Q: The target is an ArsD family arsenic metallochaperone from Romboutsia, possibly a single domain of it, and the binder is a 68-residue minibinder.
Target sequence: MKKMKIFESAECTVEQTPGAKKDLELMRVHIILSTLRSNGIDVERYNIVYDKSPFIENKKVYMILEDDGIESLPIIVIDDEVVMVGRYPSRGEFAKLLGISKNILINKQNNGILRYLDM
Starting binder, the first parent sequence: SEAERQRRLRALQKQMFRVQPAMVSSGATPELLRTLRDLVREYERVSGNTAEGRTVSAFFRSFLADQQ

Co-folded model of the target and the binder:
Amino acid sequence: MKKMKIFESAECTVEQTPGAKKDLELMRVHIILSTLRSNGIDVERYNIVYDKSPFIENKKVYMILEDDGIESLPIIVIDDEVVMVGRYPSRGEFAKLLGISKNILINKQNNGILRYLDM
Amino acid sequence: SEAERQRRLRALQKQMFRVQPAMVSSGATPELLRTLRDLVREYERVSGNTAEGRTVSAFFRSFLADQQ
Repeated sequence: MKKMKIFESAECTVEQTPGAKKDLELMRVHIILSTLRSNGIDVERYNIVYDKSPFIENKKVYMILEDDGIESLPIIVIDDEVVMVGRYPSRGEFAKLLGISKNILINKQNNGILRYLDM
Repeated sequence: SEAERQRRLRALQKQMFRVQPAMVSSGATPELLRTLRDLVREYERVSGNTAEGRTVSAFFRSFLADQQ
């Protein structure tokens, strides 16, 4: 099974510069990751303030931070390969990157809100 | 100017990120630790109290604390 790791900035909540897009993005990611977990797919998340060791130990992630700064977060890694920098995957991109059916991420409980959040 | 300030902050951040691998390869010498401490202090002075500034500072201060 492919292992997805998401290297993230300090807060999973609204930053000091509130923007509707950032809040909606984090909500969307939360819903997607909760759905994945319900289907037995666990994605690891690392916070640069609270989980510093993974950031230091991953040379590819560290080099991106050295070159482009923490504005390059989030950084998405699958099986030691960086697959996305600077943004979270969409619902379809999560499915594609993980090699799973998009239908796993579509259920009646969350489908309407995920489609709204993708706007 | 704000553009000059942002360029300085990015340069300081890059220097701080480069000091840490040097410590891994050469050991955390007193000189490297002083260099990192001075960079962090200057970064904090220039950045002020911003969310990004606090994030960068916390990361490197946590690393410095581990070296004691």
Structures and outcomes here are all computed, not measured: likely, but untested, predictions of a structural model.
The first candidate has three mutations in the binder's helix 3: serine in place of Ala51, aspartate in place of Phe59 and asparagine in place of Ser62. Ala51 has no steady contact. Phe59 lies against the target's Ile48, Lys52, Phe55 and Ile56, and Ser62 hydrogen-bonds to target Lys52. What happens?

A: The set is predicted to be strongly deleterious, so the parent sequence stays. The model finds no dependable placement for this candidate, leaving no new contacts to read. A likely contributor is the charge of Asp59 among mostly greasy target side chains.

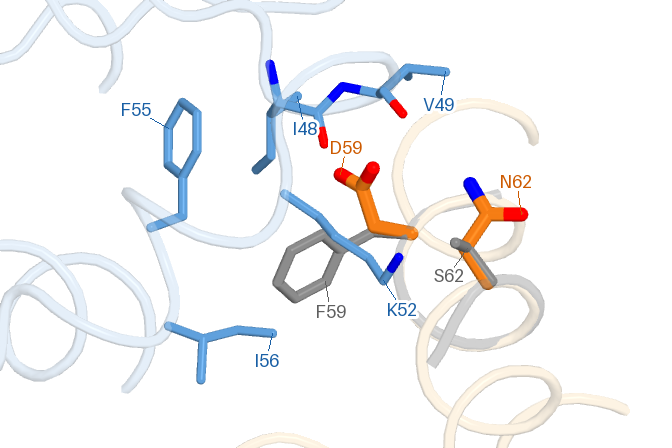
Aspartate in place of Phe59 and asparagine in place of Ser62 (old side chains gray, new ones orange), laid onto the parent's pose near the target's Ile48, Lys52, Phe55 and Ile56 (blue). Here and below, any dashes link polar atoms that lie close in one sampled model; the description keeps to bonds found in a majority of the models.

Q: Next, tyrosine in place of Arg18 in helix 1 and tyrosine in place of Phe60 in helix 3. Arg18 forms a salt bridge with the target's Glu66; Phe60 only grazes target Tyr62. Is this superior or inferior?

A: Far inferior by the score, and the parent sequence is kept. The binding pose is too uncertain to interpret. Tyrosine is uncharged, so losing the attraction between Arg18 and Glu66 may contribute, though the two mutations cannot be separated.

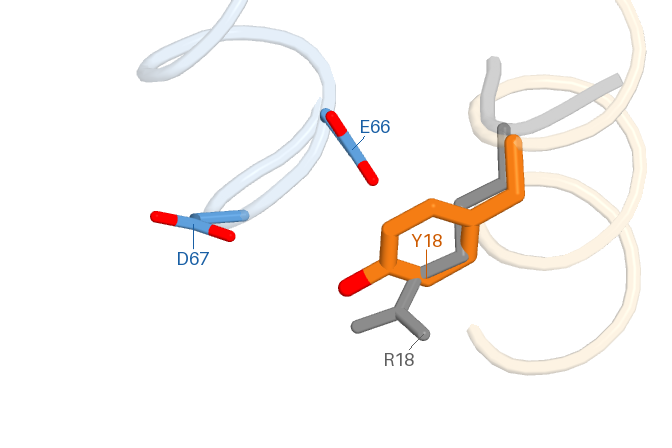
Tyrosine in place of Arg18, laid onto the parent's pose near the target's Glu66 and Asp67.

Q: Suppose tyrosine in place of Arg18 is paired with isoleucine in place of Phe17, also in helix 1. Phe17 sits against the target's Tyr62, Leu65, Glu66 and Ile70, and its backbone hydrogen-bonds to Tyr62.

A: Computed binding goes down sharply; the parent sequence is unchanged. Again no trustworthy pose emerges. Isoleucine is greasy but lacks an aromatic ring, which may matter here, while the loss of Arg18's charge is an equally open explanation.

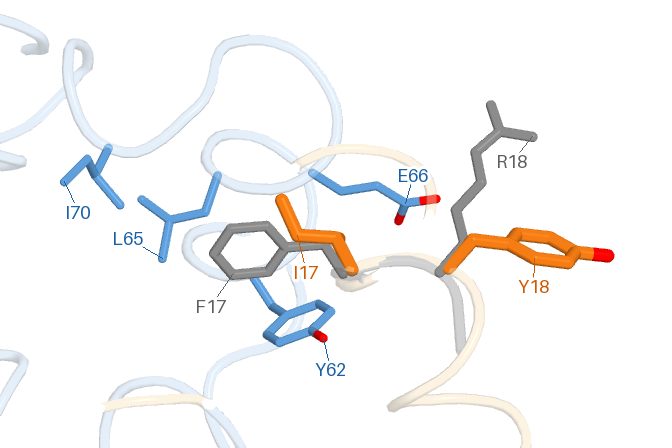
Isoleucine in place of Phe17 and tyrosine in place of Arg18, laid onto the parent's pose near the target's Tyr62, Leu65, Glu66 and Ile70.

Q: The next candidate carries leucine in place of Gln13, threonine in place of Glu52 and tyrosine in place of Phe59. Gln13's side chain hydrogen-bonds to the backbone of target Ile70. Glu52 touches Ile70 and Glu71, the latter a like charge. Phe59 holds its place by Ile48, Lys52, Phe55 and Ile56. How does it fare?

A: It is predicted to destabilize the complex by a large margin, so it is not carried forward. The model gives no reliable contacts. Leucine cannot replace the hydrogen bond from Gln13's side chain, which is one plausible cost among three mutations.

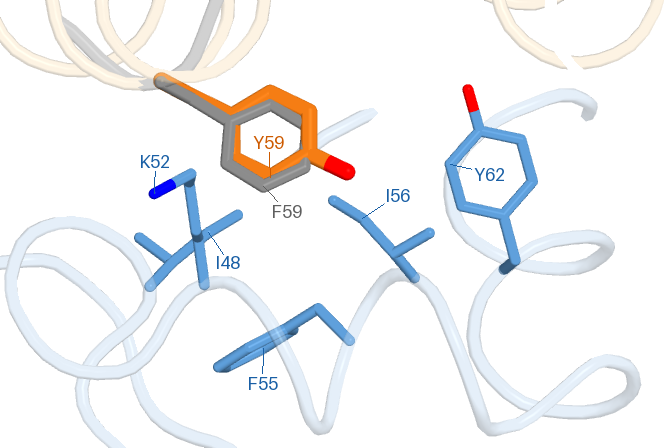
Tyrosine in place of Phe59, laid onto the parent's pose near the target's Ile48, Lys52, Phe55, Ile56 and Tyr62.

Q: What about tyrosine in place of Phe17, with proline in place of Ala51? Phe17 has the contacts already described, and Ala51 has none that are steady.

A: Predicted binding is greatly reduced, and the parent sequence stands. Here the pose is readable: Tyr17 keeps the backbone hydrogen bond to Tyr62 and its contacts with Tyr62, Leu65 and Glu66, but loses Ile70. Gln20 and Phe59 even gain contacts with Tyr62. The contacts alone don't explain so large a drop; proline, which is poorly suited to the middle of a helix, may be part of it.

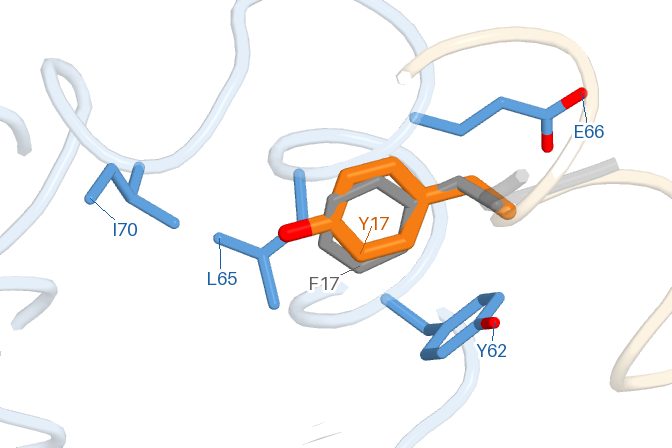
Tyrosine in place of Phe17, near the target's Tyr62, Leu65, Glu66 and Ile70.

Q: Now asparagine in place of Phe17, tryptophan in place of Phe59 and arginine in place of Ser62. The two phenylalanines cover the greasy patches described above; Ser62 hydrogen-bonds to target Lys52.

A: This one is strongly deleterious by prediction, leaving the parent sequence as it was. No pose can be relied on. Polar Asn17 is a poor match for Leu65 and Ile70, and Arg62 would bring a positive charge towards positive Lys52; either could contribute.

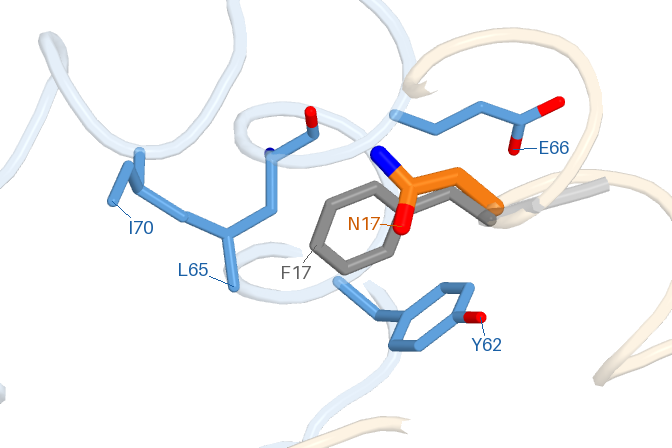
Asparagine in place of Phe17, laid onto the parent's pose near the target's Tyr62, Leu65, Glu66 and Ile70.

Q: Consider methionine in place of Arg10, leucine in place of Gln13 and leucine in place of Phe59. Arg10, in helix 1, forms a salt bridge with the target's Glu71; Gln13 and Phe59 have the contacts given earlier.

A: The complex is predicted to be much less stable, and the parent sequence remains. The placement is unresolved once more. Methionine and leucine cannot supply the charge of Arg10 or the hydrogen bond of Gln13, so lost polar contacts are a reasonable suspicion.

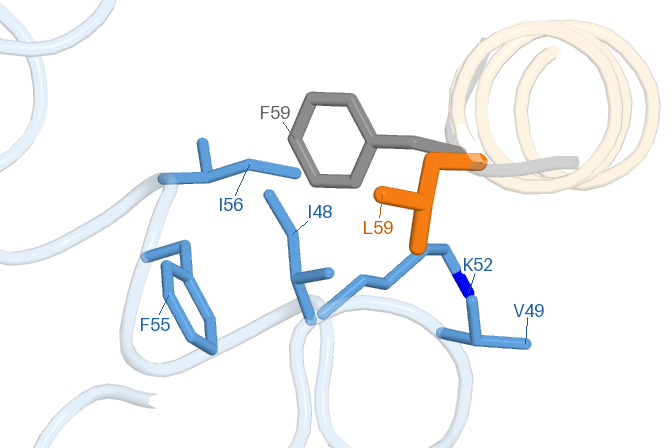
Leucine in place of Phe59, laid onto the parent's pose near the target's Ile48, Val49, Lys52, Phe55 and Ile56.

Q: The following candidate has phenylalanine in place of Gln20, proline in place of Glu52 and valine in place of Phe60. Gln20 rests on target Ile56, Glu52 on Ile70 beside Glu71, and Phe60 has slight contact with Tyr62.

A: It is far inferior by the score, so nothing changes in the parent sequence. Phe20 and Pro52 make only faint contacts, and Val60 makes none that last. Phe17 loses Ile70 and Arg18 loses its salt bridge, although Val24 gains Ile56. Proline's poor fit within a helix is a likely factor.

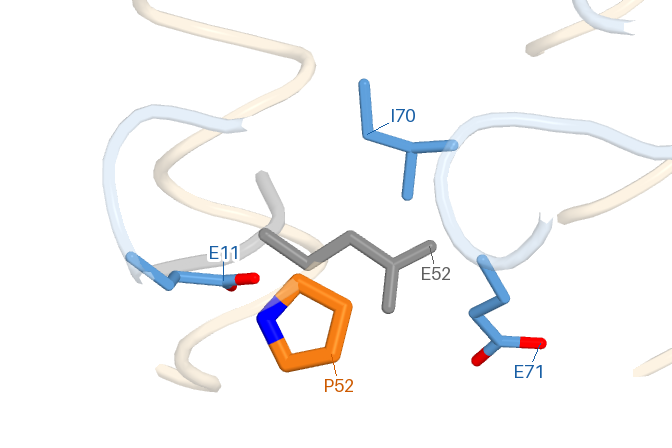
Proline in place of Glu52, near the target's Glu11, Ile70 and Glu71.

Q: Would isoleucine in place of Arg10 and leucine in place of Thr55 help or hurt? Arg10 pairs with target Glu71, and Thr55, in helix 3, sits against Ile70.

A: Computed binding falls steeply; the parent sequence is retained. There is no settled pose to compare. Isoleucine has no charge to offer Glu71, but the bulkier Leu55 could be responsible instead.

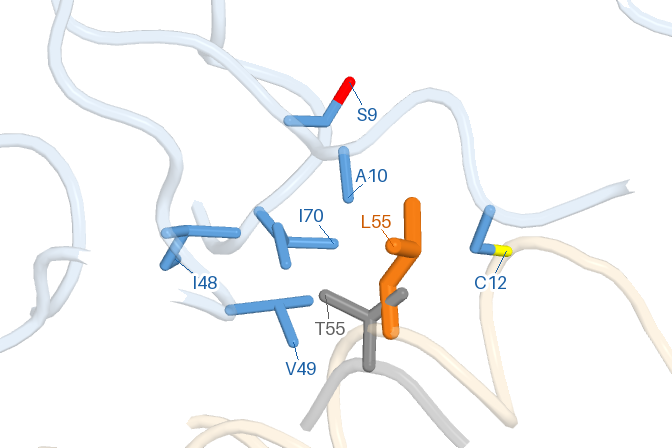
Leucine in place of Thr55, near the target's Ser9, Ala10, Cys12, Ile48, Val49 and Ile70.

Q: Next come two charged mutations: glutamate in place of Phe17 and arginine in place of Phe59. Both phenylalanines lie on largely greasy target surface.

A: The pair is predicted to be highly deleterious and is dropped. The model commits to no placement. Charges facing greasy side chains are a probable cause, and Glu17 would also be near the target's negative Glu66.

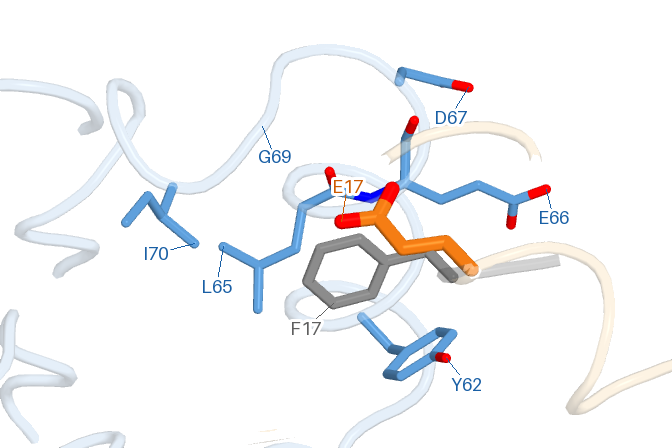
Glutamate in place of Phe17, laid onto the parent's pose near the target's Tyr62, Leu65, Glu66, Asp67, Gly69 and Ile70.

Q: And alanine in place of Arg18 with tyrosine in place of Glu52? Arg18 pairs with target Glu66; Glu52 touches Ile70 and sits near like-charged Glu71.

A: Predicted binding is reduced, clearly though less drastically than in the candidates so far, and the parent sequence is kept. Ala18 scarcely reaches Glu66, while Tyr52 still covers Ile70 and Glu71. Lys14 gains a salt bridge with Asp67 and Gln20 a hydrogen bond to Tyr62. The lost charge pairing at Glu66 may outweigh these.

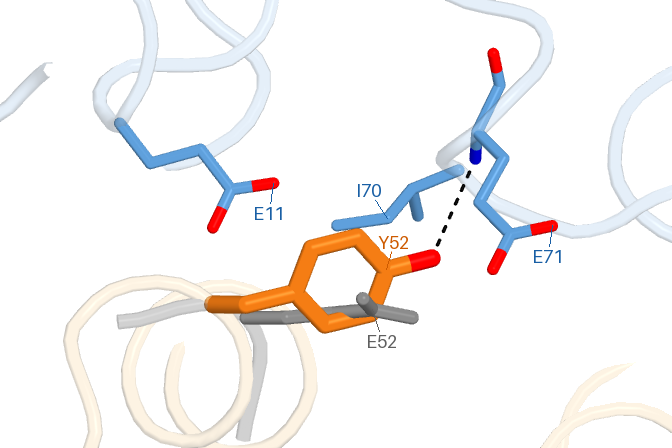
Tyrosine in place of Glu52, near the target's Glu11, Ile70 and Glu71.

Q: The next candidate combines alanine in place of Arg34, in helix 2, with leucine in place of Phe63, in helix 3. Arg34 has no steady target contact; Phe63 lightly touches Lys52 and Ile56.

A: This is predicted to be beneficial, and both mutations enter the parent sequence. Leu63 settles more firmly against Lys52 and Ile56, though Phe59 gives up Ile56. Ala34 still touches nothing steadily. The contacts don't show which mutation matters.

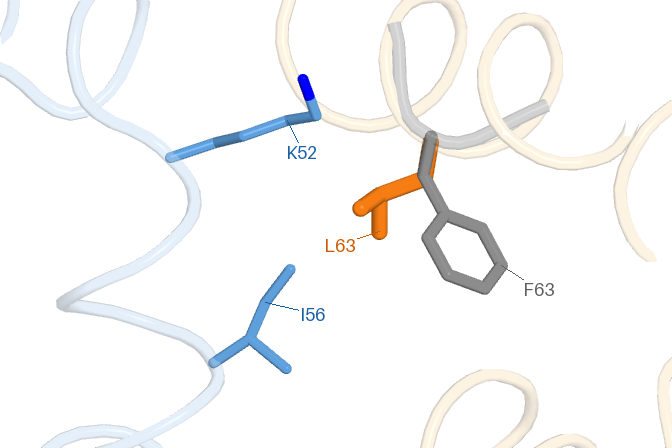
Leucine in place of Phe63, near the target's Lys52 and Ile56.

Q: From that new parent sequence, try glutamine in place of Arg18, arginine in place of Pro21 and phenylalanine in place of Leu63, which restores the original residue there. Arg18 pairs with target Glu66, Pro21 rests on Tyr62, and Leu63 on Lys52 and Ile56.

A: The candidate is superior by the score and becomes the parent sequence. Arg21 forms a salt bridge with Glu66, adds a backbone hydrogen bond to Tyr62 and still covers that ring. Gln18 stays against Glu66, and Phe63 against Ile56. Lys14, Gln20 and Val24 also gain contacts. Arg21 probably takes over the charge pairing that Arg18 gave up, but the benefit belongs to the set.

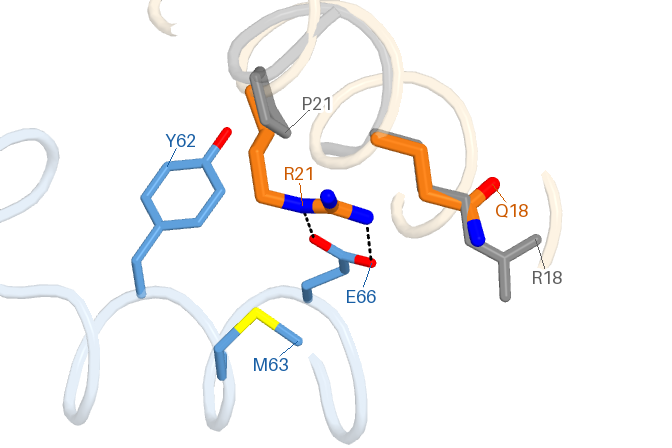
Arginine in place of Pro21 and glutamine in place of Arg18, near the target's Tyr62, Met63 and Glu66.

Q: How about isoleucine in place of Gln20, leucine in place of Ser62 and tyrosine in place of Phe63? Gln20 now touches target Ile56 and Tyr62 and hydrogen-bonds to Tyr62. Ser62 hydrogen-bonds to Lys52, and Phe63 sits on Ile56.

A: It is predicted to destabilize the complex strongly, so the parent sequence holds. Ile20 keeps only Tyr62, Leu62 only its contact with Lys52, and Tyr63 stays by Ile56. Arg21 loses its contacts with Tyr62, and Val24 loses Ile56. Greasy side chains at 20 and 62 cannot make the lost hydrogen bonds, a likely part of the cost.

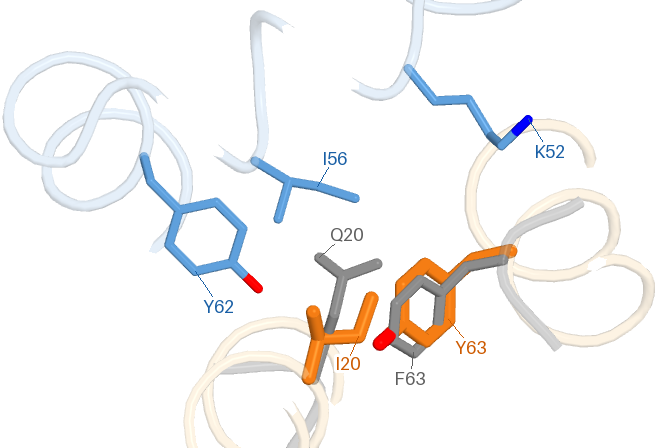
Isoleucine in place of Gln20 and tyrosine in place of Phe63, near the target's Lys52, Ile56 and Tyr62.

Q: Then alanine in place of Arg21, tyrosine in place of Phe59 and aspartate in place of Ser62. Arg21 pairs with target Glu66 and holds Tyr62; Phe59 covers Ile48, Lys52, Phe55 and Ile56; Ser62 hydrogen-bonds to Lys52.

A: Computed binding goes down plainly, and the parent sequence stays. Asp62 does gain a salt bridge with Lys52, but Ala21 keeps only Tyr62, and Tyr59 loses Phe55 and Ile56. The new charge pair apparently does not make up for the losses.

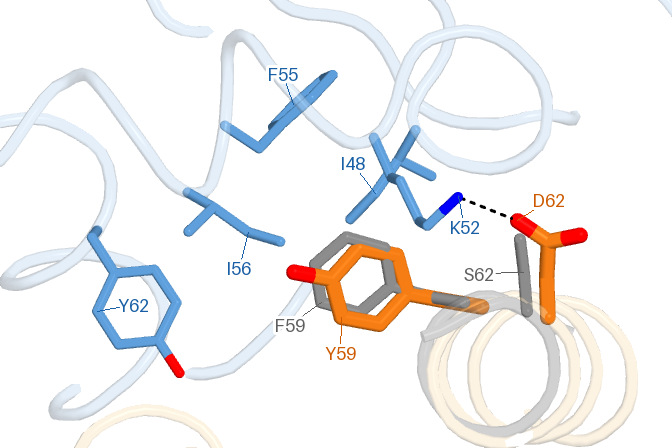
Tyrosine in place of Phe59 and aspartate in place of Ser62, near the target's Ile48, Lys52, Phe55, Ile56 and Tyr62.

Q: Does arginine in place of Phe17, with isoleucine in place of Val56, do any better? Phe17 spans target Tyr62, Leu65, Glu66 and Ile70, and Val56, in helix 3, meets Ile70.

A: It is strongly deleterious by prediction and goes no further. The model again shows no firm pose. Swapping a greasy ring for a charge beside Leu65 and Ile70 is the likelier problem, since valine and isoleucine are alike, but the pair was not split.

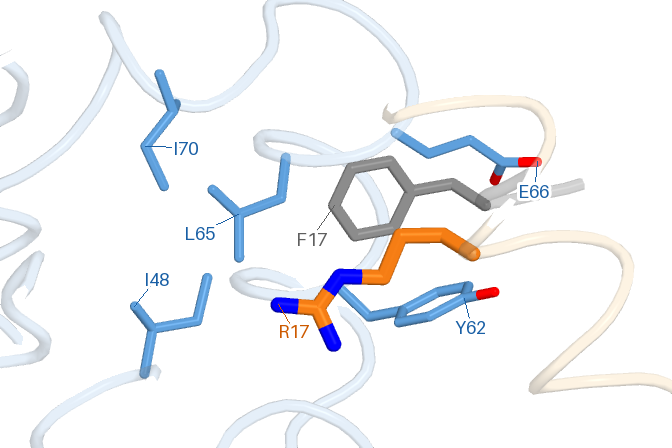
Arginine in place of Phe17, near the target's Ile48, Tyr62, Leu65, Glu66 and Ile70.

Q: Now glutamate in place of Lys14, asparagine in place of Gln18 and leucine in place of Glu52. Lys14 and Gln18 both lie against target Glu66; Glu52 touches Ile70 near Glu71.

A: The outcome is predicted to be neutral, so the parent sequence is not replaced. Glu14 ends up near like-charged Asp67, Asn18 hardly reaches Glu66, and Thr55 loses Ile70. Against that, Leu52 covers Ile70 and Glu71, Arg10 pairs with Glu71, and Gln13 hydrogen-bonds to it. Gains and losses may simply cancel.

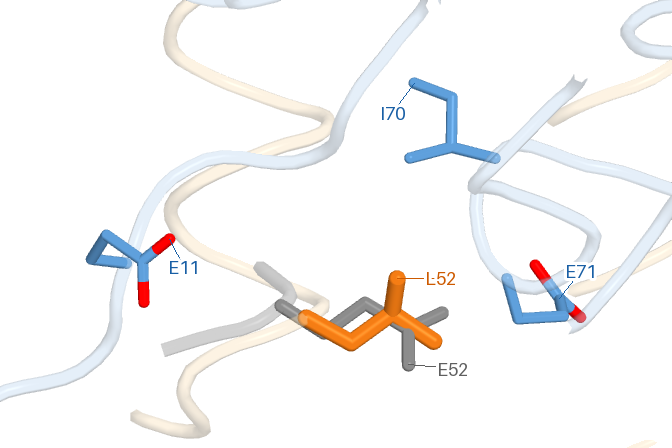
Leucine in place of Glu52, near the target's Glu11, Ile70 and Glu71.

Q: What of histidine in place of Gln18 and arginine in place of Glu52, starting from the same contacts?

A: Predicted binding is essentially unchanged, and the parent sequence remains. His18 hydrogen-bonds to Glu66, and Arg52 exchanges a like-charge clash for a salt bridge with Glu71 while still touching Ile70. Why these apparent gains bring no benefit isn't clear from the contacts.

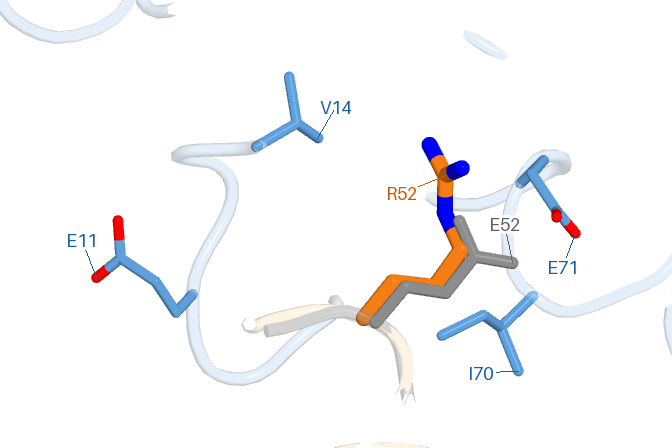
Arginine in place of Glu52, near the target's Glu11, Val14, Ile70 and Glu71.

Q: Finally, glutamate in place of Ser26, threonine in place of Glu52 and isoleucine in place of Thr55. Ser26, in helix 1, has no steady contact; Glu52 and Thr55 both meet target Ile70.

A: By the score it is neither superior nor inferior, so it is not adopted. Glu26 still contacts nothing steadily, and Thr52 has only slight contact with Ile70 and Glu71. Ile55 reaches Val49 as well as Ile70, and Arg10 touches Asp68. The greasier Ile55 may offset what Thr52 loses.

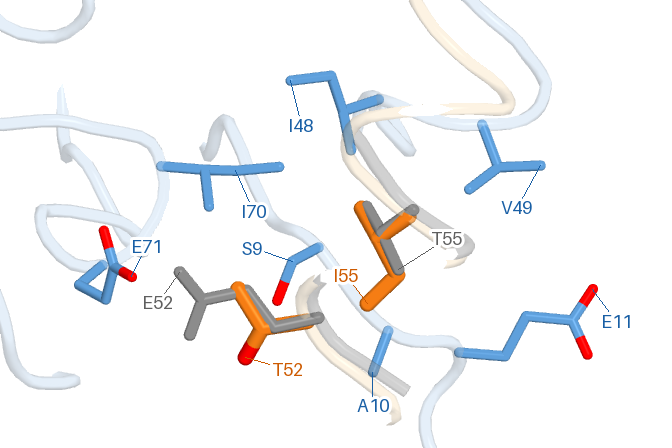
Isoleucine in place of Thr55 and threonine in place of Glu52, near the target's Ser9, Ala10, Glu11, Ile48, Val49, Ile70 and Glu71.

Q: Which design is best overall, and what does this target want from a binder?

A: The best is the parent sequence reached with Gln18, Arg21 and restored Phe63. It differs from the start by glutamine in place of Arg18, arginine in place of Pro21 and alanine in place of Arg34, and is predicted to be far superior to it.
Final binder: SEAERQRRLRALQKQMFQVQRAMVSSGATPELLATLRDLVREYERVSGNTAEGRTVSAFFRSFLADQQ

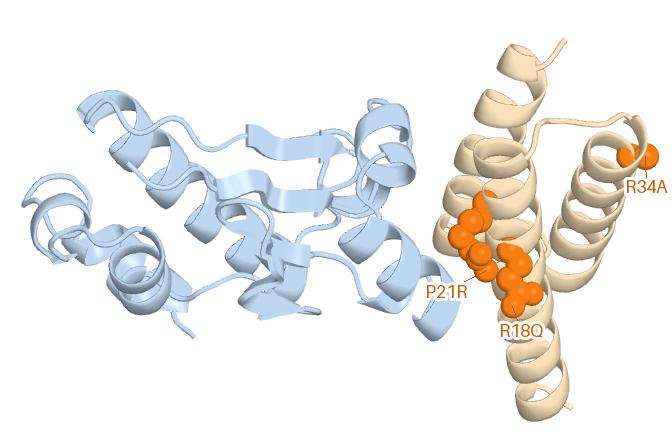
The whole final complex, with the target pale blue, the binder pale orange, and the side chains that differ from the start shown as orange spheres.

The predictions favor a binder with two aromatic anchors. Phe17 covers the target's Tyr62, Leu65, Glu66 and Ile70; Phe59 covers Ile48, Lys52, Phe55 and Ile56. Every replacement tried at either position, whether greasy, polar, charged or another aromatic, came in a losing candidate, though always with other mutations, so the cost of each alone is unknown.

Around them, polar side chains seem to suit the site. Glu66 favors a positive partner, best supplied by Arg21 in these designs; with that in place, position 18 tolerates glutamine, asparagine or histidine. Gln13 and Gln20 are worth keeping for their hydrogen bonds, as is Ser62 beside Lys52, since no candidate that changed them scored better. Position 63 accepts phenylalanine or leucine against Ile56.

Position 52 looks forgiving in the final parent sequence, where leucine, arginine and threonine all came in neutral sets. What the predictions advise against is charge in place of the two anchors, proline within helix 3, and greasy replacements for side chains that hydrogen-bond to the target. Because the mutations were always tested in groups, these remain leanings rather than rules.